# Antibody swaps against a pyridoxamine 5'-phosphate oxidase family protein from Phycisphaerales

Target (residues unprefixed): MNLKDYFSQAQGLGVLATSDANGHVDVALYATPHIVDENTIGLIMRPRRSLDNIQKNPQAAYLFIEKTEGYKGVRLYLEKSGQENDPEKIHQLRRSHHGGDEERATLVYFSVTEVRPLVGDKTT

Starting Fv (heavy chain H:, light chain L:, each numbered sequentially): VH: QVQLQESGPGLVKPSETLSLTCTVSGFSISKGQWSWIRQPPGKGLEWIGYIYSTGISNFHSPLKSRVTISVDTSKNQFSLKLSSVTAADTAVYYCAKRSRKRTADGVVYIGFEYWGQGTLVTVSS VL: DIQMTQSPSSLSASVGDRVTITCRASENINNELAWYQQKQGKAPKLLLYAASNLADGVPSRFSGSGSGTDYTLTISSLQPEDFATYFCQHSFVVKYTFGQGTKLEIK

A model of the two together, with the target as the first chain:
Amino acid sequence: MNLKDYFSQAQGLGVLATSDANGHVDVALYATPHIVDENTIGLIMRPRRSLDNIQKNPQAAYLFIEKTEGYKGVRLYLEKSGQENDPEKIHQLRRSHHGGDEERATLVYFSVTEVRPLVGDKTT
Amino acid sequence: QVQLQESGPGLVKPSETLSLTCTVSGFSISKGQWSWIRQPPGKGLEWIGYIYSTGISNFHSPLKSRVTISVDTSKNQFSLKLSSVTAADTAVYYCAKRSRKRTADGVVYIGFEYWGQGTLVTVSS
Amino acid sequence: DIQMTQSPSSLSASVGDRVTITCRASENINNELAWYQQKQGKAPKLLLYAASNLADGVPSRFSGSGSGTDYTLTISSLQPEDFATYFCQHSFVVKYTFGQGTKLEIK
């Protein structure tokens, strides 16, 4: 699958799953990822539980549900590969006008370790 | 303890495909990120690419069109194929494993902690 | 791609000397930098990770410092077994890049 082509055209709802070092899980809504290369993505993360979790445990999963009939979408399994805190670089990547946001955001980069369909994975 | 060992032909003809296998012991290849790295004689190190056991890979951009990395979890092995080789592809080829370490402040990547011994591949007619 | 430039390309020093090798990244790599030692005919050996942390079993005479784009490897008191080539390597974001290497010769 070519992730850049997929997410450039896809509309839908994204959920990021993370956990702390002890396996306590969390989920949160996230926009579609920025595609850095074929198998590397970026997510803009605010200082919430998901960001705290990823600092302690680099593994994550991103579930994307397409705005279509039939439960279409993808699951991306992720491993943190780096992060960027420079507000100017992060501002250039934001898709919506974001007035009045006083919270610092972090652009977290992830290596994609596995891609699965949203539903219908019968083995593995 | 984790050990890696490269195997494959030491001589490859120009325009043919270089093929190497890394055998991993002491650790399951189904976990972690696995890389190929090369070093032309008397020169520096060049990362070729990595693979996860799922088949997901990433490659050094100038080599991407010629490189395939694959994994065989049943044999605990991963392999390199480099097509259309020239004399510039003569190098010592290493397999390596990236590691990470849990610290009080979180998880830190510690780079390529485990390396194979390296195998020289010469491209010559 | 992030480029890594090491300086100097080679140097000679005596046992007991303090030696400094620098590595510059073409952009901020947020301390995601490792240092390796390679003796002739051998695979590289990890010395430091995350810019300043010693790998297991590495003598304390090795240290690392720096931030952003500029990083330094220091050997506080050079020993005969430190004759080798040294490489820096970043792992920031995507794809790994090594510096070109620094050859350290012992007088």
């Amino acid at each position: 699958m070519n992730l850049k082509d997929y997410f450039s055209q896809a509309q839908g709802l994204g959920v990021l799953a993370t956990s702390d070092a002890n396996g306590h899980v969390d989920v949160a809504l996230y926009a579609t990822p920025h595609i850095v290369d074929e198998n590397t993505i970026g997510l803009i993360m605010r200082p919430r539980r998901s960001l705290d979790n990823i600092q302690k445990n680099p593994q994550a999963a991103y579930l994307f549900i397409e705005k279509t009939e039939g439960y279409k979408g993808v699951r991306l399994y992720l491993e943190k590969s780096g992060q960027e805190n420079d507000p100017e670089k992060i501002h250039q990547l934001r898709r919506s006008h974001h007035g009045g946001d006083e919270e610092r955001a972090t652009l977290v980069y992830f290596s994609v370790t596995e891609v699965r369909p949203l539903v219908g994975d019968k083995t593995t | 303890q984790v050990q890696l060992q490269e195997s494959g032909p030491g001589l490859v003809k120009p325009s043919e495909t270089l093929s190497l296998t890394c055998t991993v012991s002491g650790f399951s290849i189904s976990k972690g990120q696995w890389s190929w790295i090369r070093q032309p004689p008397g020169k520096g190190l060049e990362w070729i690419g990595y693979i996860y056991s799922t088949g997901i890979s990433n490659f050094h951009s100038p080599l991407k069109s010629r490189v395939t990395i694959s994994v065989d979890t049943s044999k605990n092995q991963f392999s390199l194929k480099l097509s259309s080789v020239t004399a510039a592809d003569t190098a010592v080829y290493y397999c390596a494993k990236r590691s990470r370490k849990r610290t009080a402040d979180g998880v830190v990547y510690i780079g390529f902690e485990y390396w194979g011994q390296g195998t020289l591949v010469t491209v010559s007619s | 791609d992030i480029q890594m430039t090491q300086s100097p390309s080679s140097l000679s020093a005596s046992v007991g000397d303090r030696v400094t090798i620098t590595c510059r990244a073409s952009e901020n790599i947020n301390n995601e930098l490792a240092w390796y030692q390679q003796k002739q005919g051998k695979a590289p050996k990890l010395l430091l990770y995350a810019a300043s942390n010693l790998a297991d079993g590495v003598p304390s005479r090795f240290s690392g410092s720096g931030s952003g784009t500029d990083y330094t490897l220091t050997i506080s008191s050079l020993q005969p077994e430190d004759f080798a080539t040294y490489f820096c390597q970043h792992s920031f974001v995507v794809k790994y890049t090594f510096g070109q290497g620094t050859k350290l010769e012992i007088k």

All structures and outcomes here are computed predictions, and none is measured.

## CDR-H2 and the light-chain loops

The first mutant is H:Ser57Ala + L:Glu32Phe + L:Val93Leu. H:Ser57 hydrogen-bonds through its backbone to target Asn39, L:Glu32 grazes Gly82, and L:Val93 rests on target Tyr109. The combination is predicted to be very damaging. No reliable complex emerges, so there are no new contacts to explain why.

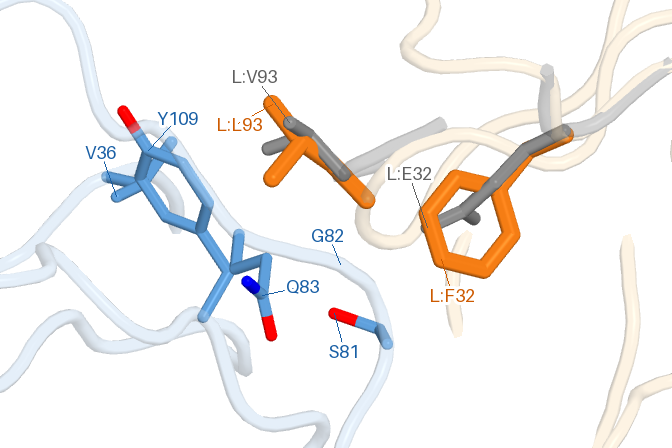
L:Val93Leu and L:Glu32Phe, overlaid on the earlier pose near Ser81, Gly82 and Tyr109, with old side chains gray, new ones orange and target residues blue. Each close-up shows one of several predicted models, with close polar atoms joined by dashes; the description keeps to bonds found in a majority of the models.

Next is H:Thr54Arg + H:Asp105Gln. H:Thr54 lies against Thr113 and Glu114 and bonds to the Thr113 backbone, while H:Asp105 in CDR-H3 brushes Lys56. The swaps are predicted to be tolerated, with no real gain, and are not kept. H:Arg54 forms a salt bridge with Glu114 but gives up Thr113, plausibly an even trade. H:Gln105 has no lasting contact.

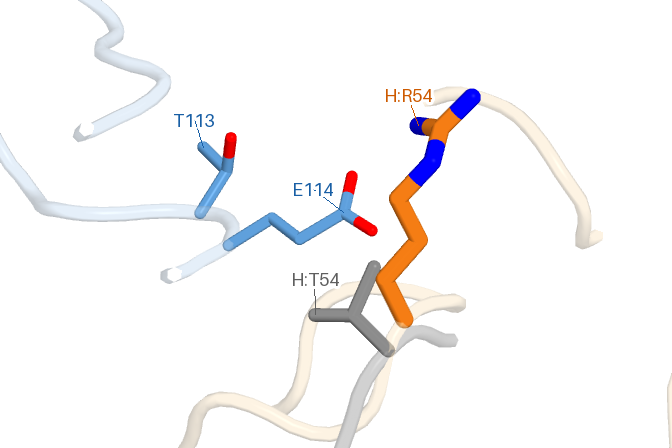
H:Thr54Arg beside Thr113 and Glu114.

H:Tyr52Lys + H:Thr54Ser + L:Ser91Val + L:Val94Ile changes both chains. H:Tyr52 bonds to Glu79 and covers Ser111 and Thr113, next to H:Thr54. L:Ser91 skims Ser81, and L:Val94 sits on Thr40. This mutant is a far poorer predicted binder and has no dependable placement. Lysine may be a weak substitute for a flat ring over the target's strand, though any of the swaps could contribute.

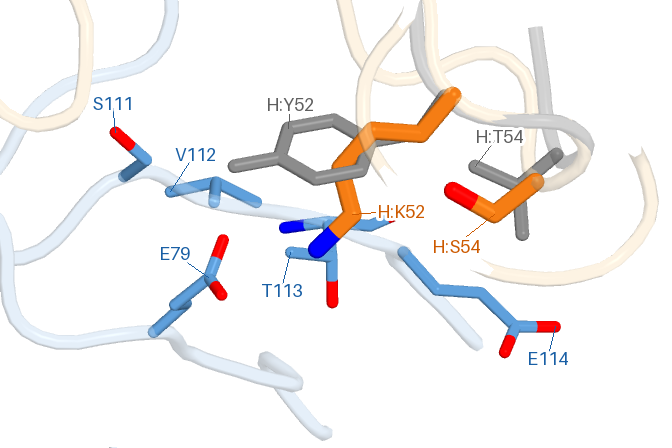
H:Tyr52Lys and H:Thr54Ser, overlaid on the earlier pose near Glu79, Ser111 and Thr113.

H:Tyr50Phe + H:Ile56Leu + H:Ser57Phe stays within CDR-H2. The H:Tyr50 hydroxyl bonds to Ser111, H:Ile56 nestles against Asn39 and Thr113, and H:Ser57 holds Asn39 by its backbone. The set is predicted to be very harmful, and the docking becomes uncertain. A bulky ring at H:57 or a differently branched H:56 might disturb the fit around Asn39.

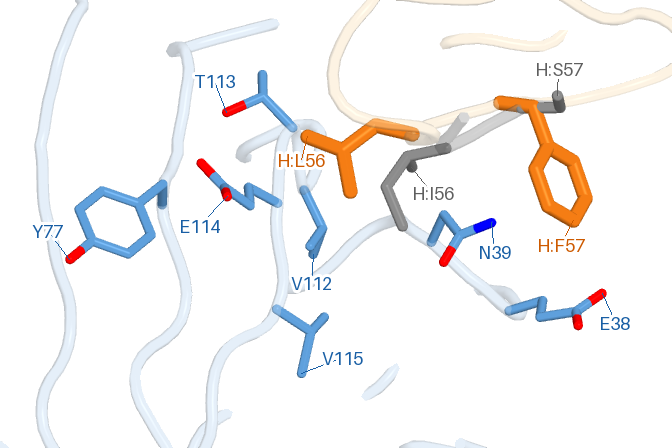
H:Ile56Leu and H:Ser57Phe, overlaid on the earlier pose near Glu38, Asn39 and Thr113.

## CDR-L3 and the loops around it

H:Gly106Glu + L:Val94Gly replaces a CDR-H3 glycine that skirts Gln55 and Lys56, and the valine on Thr40. The mutant is a better predicted binder and becomes the running best. H:Glu106 touches the same residues just as lightly, with no salt bridge, and L:Gly94 only grazes Thr40, Ser81 and Ser111. Removing bulk may let CDR-L3 settle closer, but the contacts do not show which swap helps.

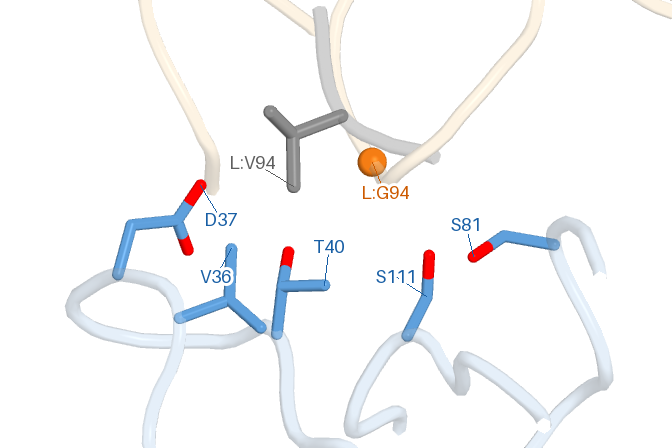
L:Val94Gly near Thr40, Ser81 and Ser111.

In L:Phe92Asn + L:Gly94Leu, the phenylalanine being replaced lies on Gly82 and target Tyr109, and the glycine makes only glancing contacts. The pair is predicted to be harmful. L:Asn92 merely brushes Ser81 and Gly82. L:Leu94 reaches Val36 and target Tyr109, while L:Val93 loses Val36. The added leucine apparently competes with its neighbour and fails to make up for the missing ring.

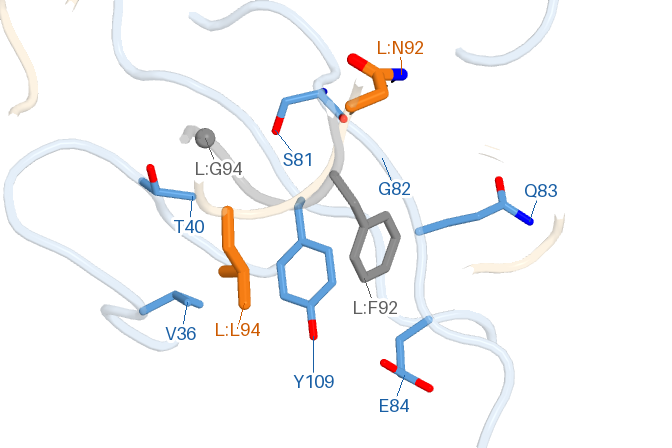
L:Phe92Asn and L:Gly94Leu near Val36, Gly82 and Tyr109.

H:Ile56Thr + H:Arg100Glu + H:Arg102Lys + L:Asn30Leu follows. H:Ile56 contacts Asn39 and Thr113, and H:Arg100 leans on Pro58 and forms a salt bridge with Glu79. H:Arg102 and L:Asn30 bond to the backbones of Lys56 and Gln83, respectively. The result is a much poorer predicted binder with no trustworthy pose. Putting a negative charge beside Glu79 is a likely cause, though it is not tested alone.

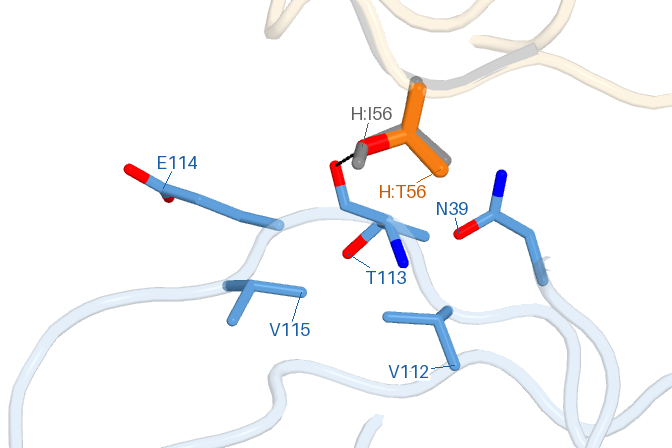
H:Ile56Thr near Asn39 and Thr113.

H:Ser53Gly + L:Glu32Phe + L:Val93Leu alters a serine with no stable target contact, the glutamate grazing Gly82, and the valine now on Val36 and target Tyr109. These swaps are predicted to be highly advantageous and are carried into the running best. L:Phe32 spreads across Lys80, Ser81 and Gly82, where glycine's lack of a side chain probably leaves room for a ring. L:Leu93 keeps target Tyr109 and adds a backbone-to-backbone hydrogen bond with Ser81. H:Gly53 stays clear of the target. Elsewhere, H:Arg100 and H:Arg102 gain bonds to Gln59 and the Ala21 backbone, while H:Tyr50 loses its bond to Ser111.

Both light-chain swaps also appear in the first mutant, so their effect evidently depends on the surrounding sequence, which here includes L:Gly94.

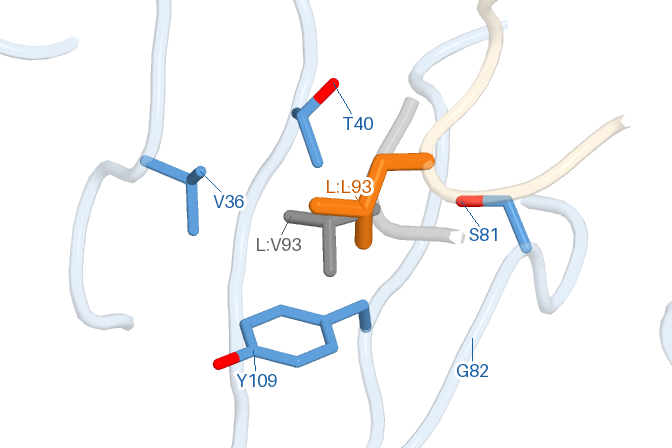
L:Val93Leu near Ser81, Gly82 and Tyr109.

H:Glu106Gly + L:Leu93Phe removes the glutamate lightly touching Ala21 and Lys56 and enlarges the leucine at Ser81 and target Tyr109. The mutant is a far poorer predicted binder. Both positions keep their contacts, and L:Phe92 gains target Tyr109, but H:Val107 loses Ala21 and Asn57. Glycine may loosen CDR-H3, or the ring may crowd CDR-L3; the contacts explain little of so large a drop.

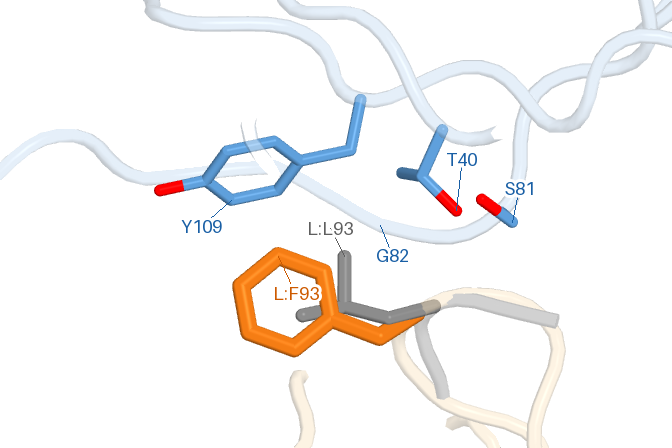
L:Leu93Phe near Ser81 and Tyr109.

## Around Glu79 and Thr113

H:Tyr52Phe + L:Phe92Ala trims the tyrosine that bonds to Glu79 and lies against it and Thr113, along with the ring over Gly82. Together they are predicted to be severely damaging. H:Phe52 retains only Thr113, L:Ala92 hardly reaches Ser81, and the antibody shifts on the target. Weakening anchors on both chains at once probably allows the slip.

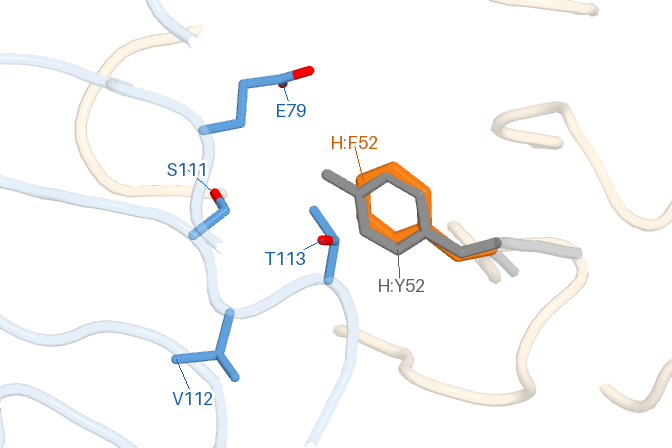
H:Tyr52Phe near Glu79 and Thr113.

Next comes H:Ile56Leu + H:Arg102Lys + L:Phe32Thr + L:Gly94Ser. H:Ile56 meets Asn39 and Thr113, H:Arg102 bonds to the Ala21 backbone, L:Phe32 covers Lys80 to Gly82, and L:Gly94 skims Ser81 and Ser111. This is a poorer predicted binder. H:Leu56 leaves Asn39 for Val112 to Glu114, H:Lys102 loses the Ala21 bond, L:Thr32 falls out of contact, and L:Ser94 touches only lightly. H:Tyr50 and L:Asn30 recover their bonds to Ser111 and Gln83, but these seem insufficient to replace the ring and the arginine.

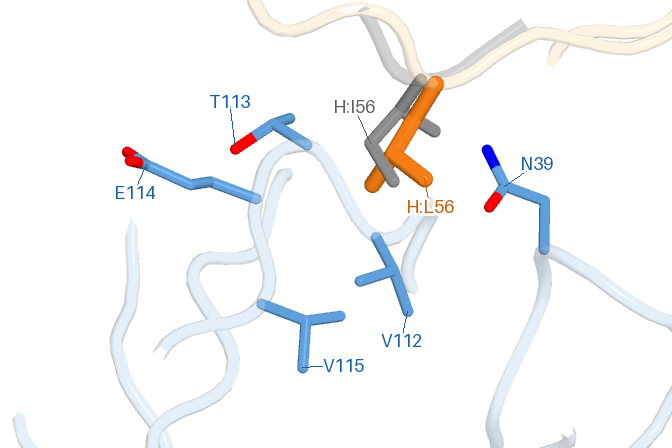
H:Ile56Leu near Asn39, Val112, Thr113 and Glu114.

H:Lys31Arg + H:Tyr50Leu + H:Ser57Ala + L:Asn30Asp comes next. H:Lys31 has no persistent contact, H:Tyr50 now just brushes Ser111, H:Ser57 bonds to Asn39, and L:Asn30 rests on Gln83. The set is predicted to be helpful and becomes the running best. H:Arg31 and H:Leu50 stay off the target, L:Asp30 grazes Gln83, and H:Ala57 keeps the Asn39 bond, which uses only its backbone. H:Gln33 takes over from H:Tyr52 in bonding to Glu79, and H:Ile56 extends onto Val112 and Glu114. The benefit seems indirect, perhaps because a smaller H:50 lets its neighbours rearrange.

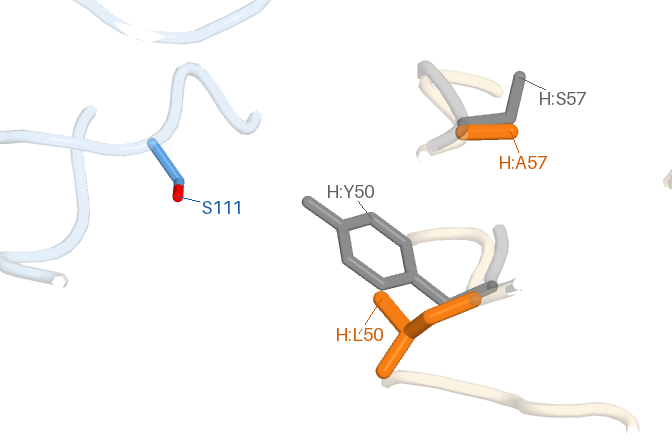
H:Ser57Ala and H:Tyr50Leu, with target Ser111.

In H:Tyr52Phe + H:Arg98Gln, the tyrosine now touches only Thr113, and the CDR-H3 arginine forms a salt bridge with Glu79. The pair is predicted to be damaging. H:Phe52 lies against both Glu79 and Thr113, but H:Gln98 makes no lasting contact and H:Gln33 loses its Glu79 bond. Since the tyrosine hydroxyl has no target partner in the running best, the missing positive charge is the likelier cause.

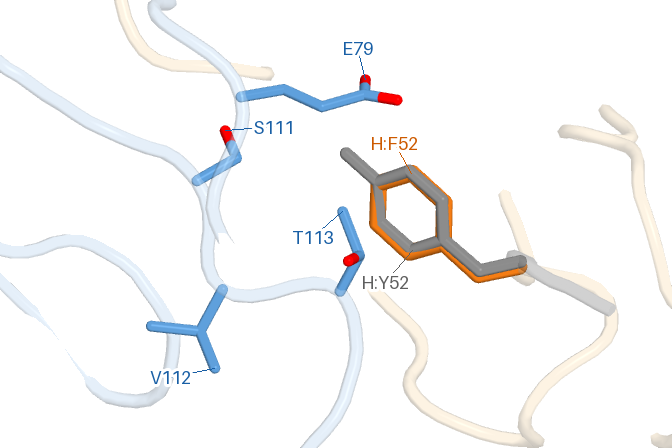
H:Tyr52Phe beside Glu79, Ser111 and Thr113.

H:Thr54Ile + L:Gly94Glu replaces the threonine that bonds to the Thr113 backbone and rests on Glu114, and the glycine next to Ser81 and Ser111. The mutant is a much poorer predicted binder, with no settled pose. Isoleucine lacks the polar group that threonine and arginine both offer here, and glutamate may force charge and bulk into a tight spot.

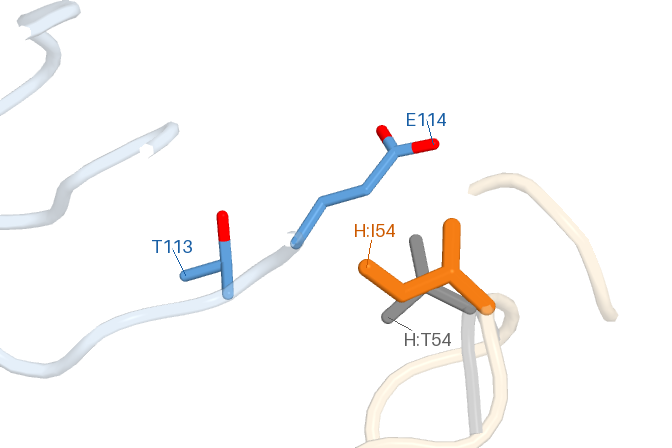
H:Thr54Ile, overlaid on the earlier pose beside Thr113 and Glu114.

H:Tyr52Leu + H:Ile56Met + L:Leu93Pro changes the ring on Thr113, the isoleucine spanning Asn39 and Val112 to Glu114, and the leucine that meets Ser81 and target Tyr109. The swaps are predicted to be very harmful, and no credible complex results. Proline has no backbone NH and restricts the loop, so it could break the pairing with Ser81. The CDR-H2 swaps may also spoil the fit.

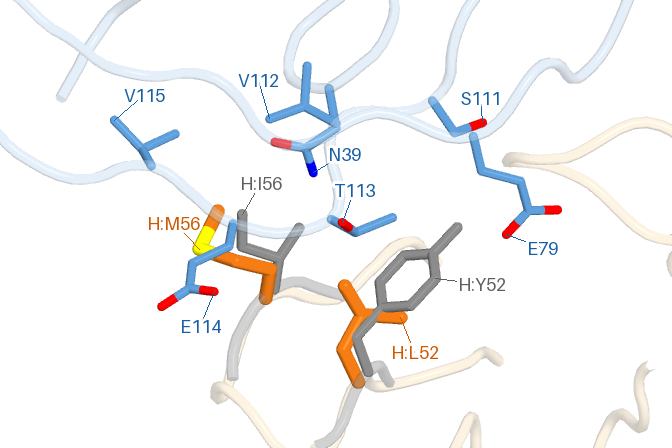
H:Ile56Met and H:Tyr52Leu, overlaid on the earlier pose near Asn39, Thr113 and Glu114.

H:Thr54Asn + H:Tyr109Phe + L:Asp30Tyr alters the threonine at Thr113 and Glu114, the CDR-H3 tyrosine against Pro58 and Glu79, and the aspartate grazing Gln83. This mutant is a far poorer predicted binder and cannot be placed reliably. The earlier contacts single out no cause, though a large ring at L:30 might crowd Gln83.

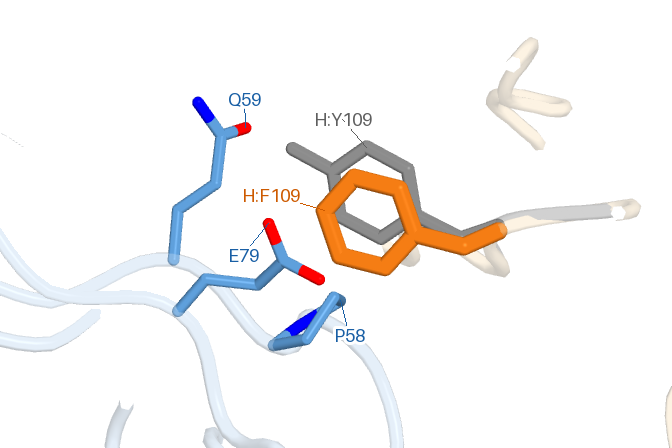
H:Tyr109Phe, overlaid on the earlier pose near Pro58, Gln59 and Glu79.

## The interface as a whole

The best design overall is a far better predicted binder than the start and has a confidently modelled interface. It carries H:Lys31Arg + H:Tyr50Leu + H:Ser53Gly + H:Ser57Ala + H:Gly106Glu + L:Asn30Asp + L:Glu32Phe + L:Val93Leu + L:Val94Gly.

Its sequence: VH: QVQLQESGPGLVKPSETLSLTCTVSGFSISRGQWSWIRQPPGKGLEWIGLIYGTGIANFHSPLKSRVTISVDTSKNQFSLKLSSVTAADTAVYYCAKRSRKRTADEVVYIGFEYWGQGTLVTVSS VL: DIQMTQSPSSLSASVGDRVTITCRASENIDNFLAWYQQKQGKAPKLLLYAASNLADGVPSRFSGSGSGTDYTLTISSLQPEDFATYFCQHSFLGKYTFGQGTKLEIK

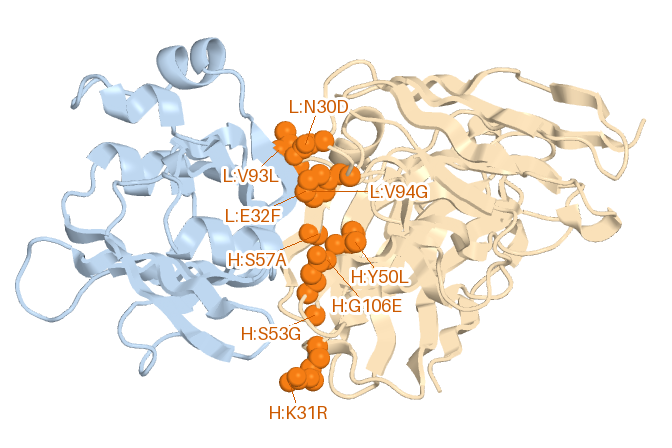
The final complex, with the target pale blue, the binder pale orange and side chains that differ from the start as orange spheres.

Because the swaps come in groups, preferences at single positions are inferences. At target Glu79, the predictions favor a positive charge and a hydrogen-bond donor, supplied by H:Arg98 and H:Gln33. Along Lys80 to Gly82, they favor aromatic rings at L:32 and L:92, leucine at L:93 with its backbone free to pair with Ser81, and glycine at L:94.

Around Thr113 and Asn39, they favor tyrosine at H:52, threonine or arginine at H:54, isoleucine at H:56 and a small residue at H:57. H:Asn58 also bonds to Asn39, and framework H:Lys64 pairs with Glu38. In CDR-H3, H:Arg102 bonds to Ala21 and Asn22, H:Val107 pairs with the Lys56 backbone and joins H:Tyr109 over Pro58, and glutamate appears preferable to glycine at H:106.

The predictions argue against negative charge near Glu79, bulk at L:94, proline or phenylalanine at L:93, and removing the rings that cover Gly82 and Thr113.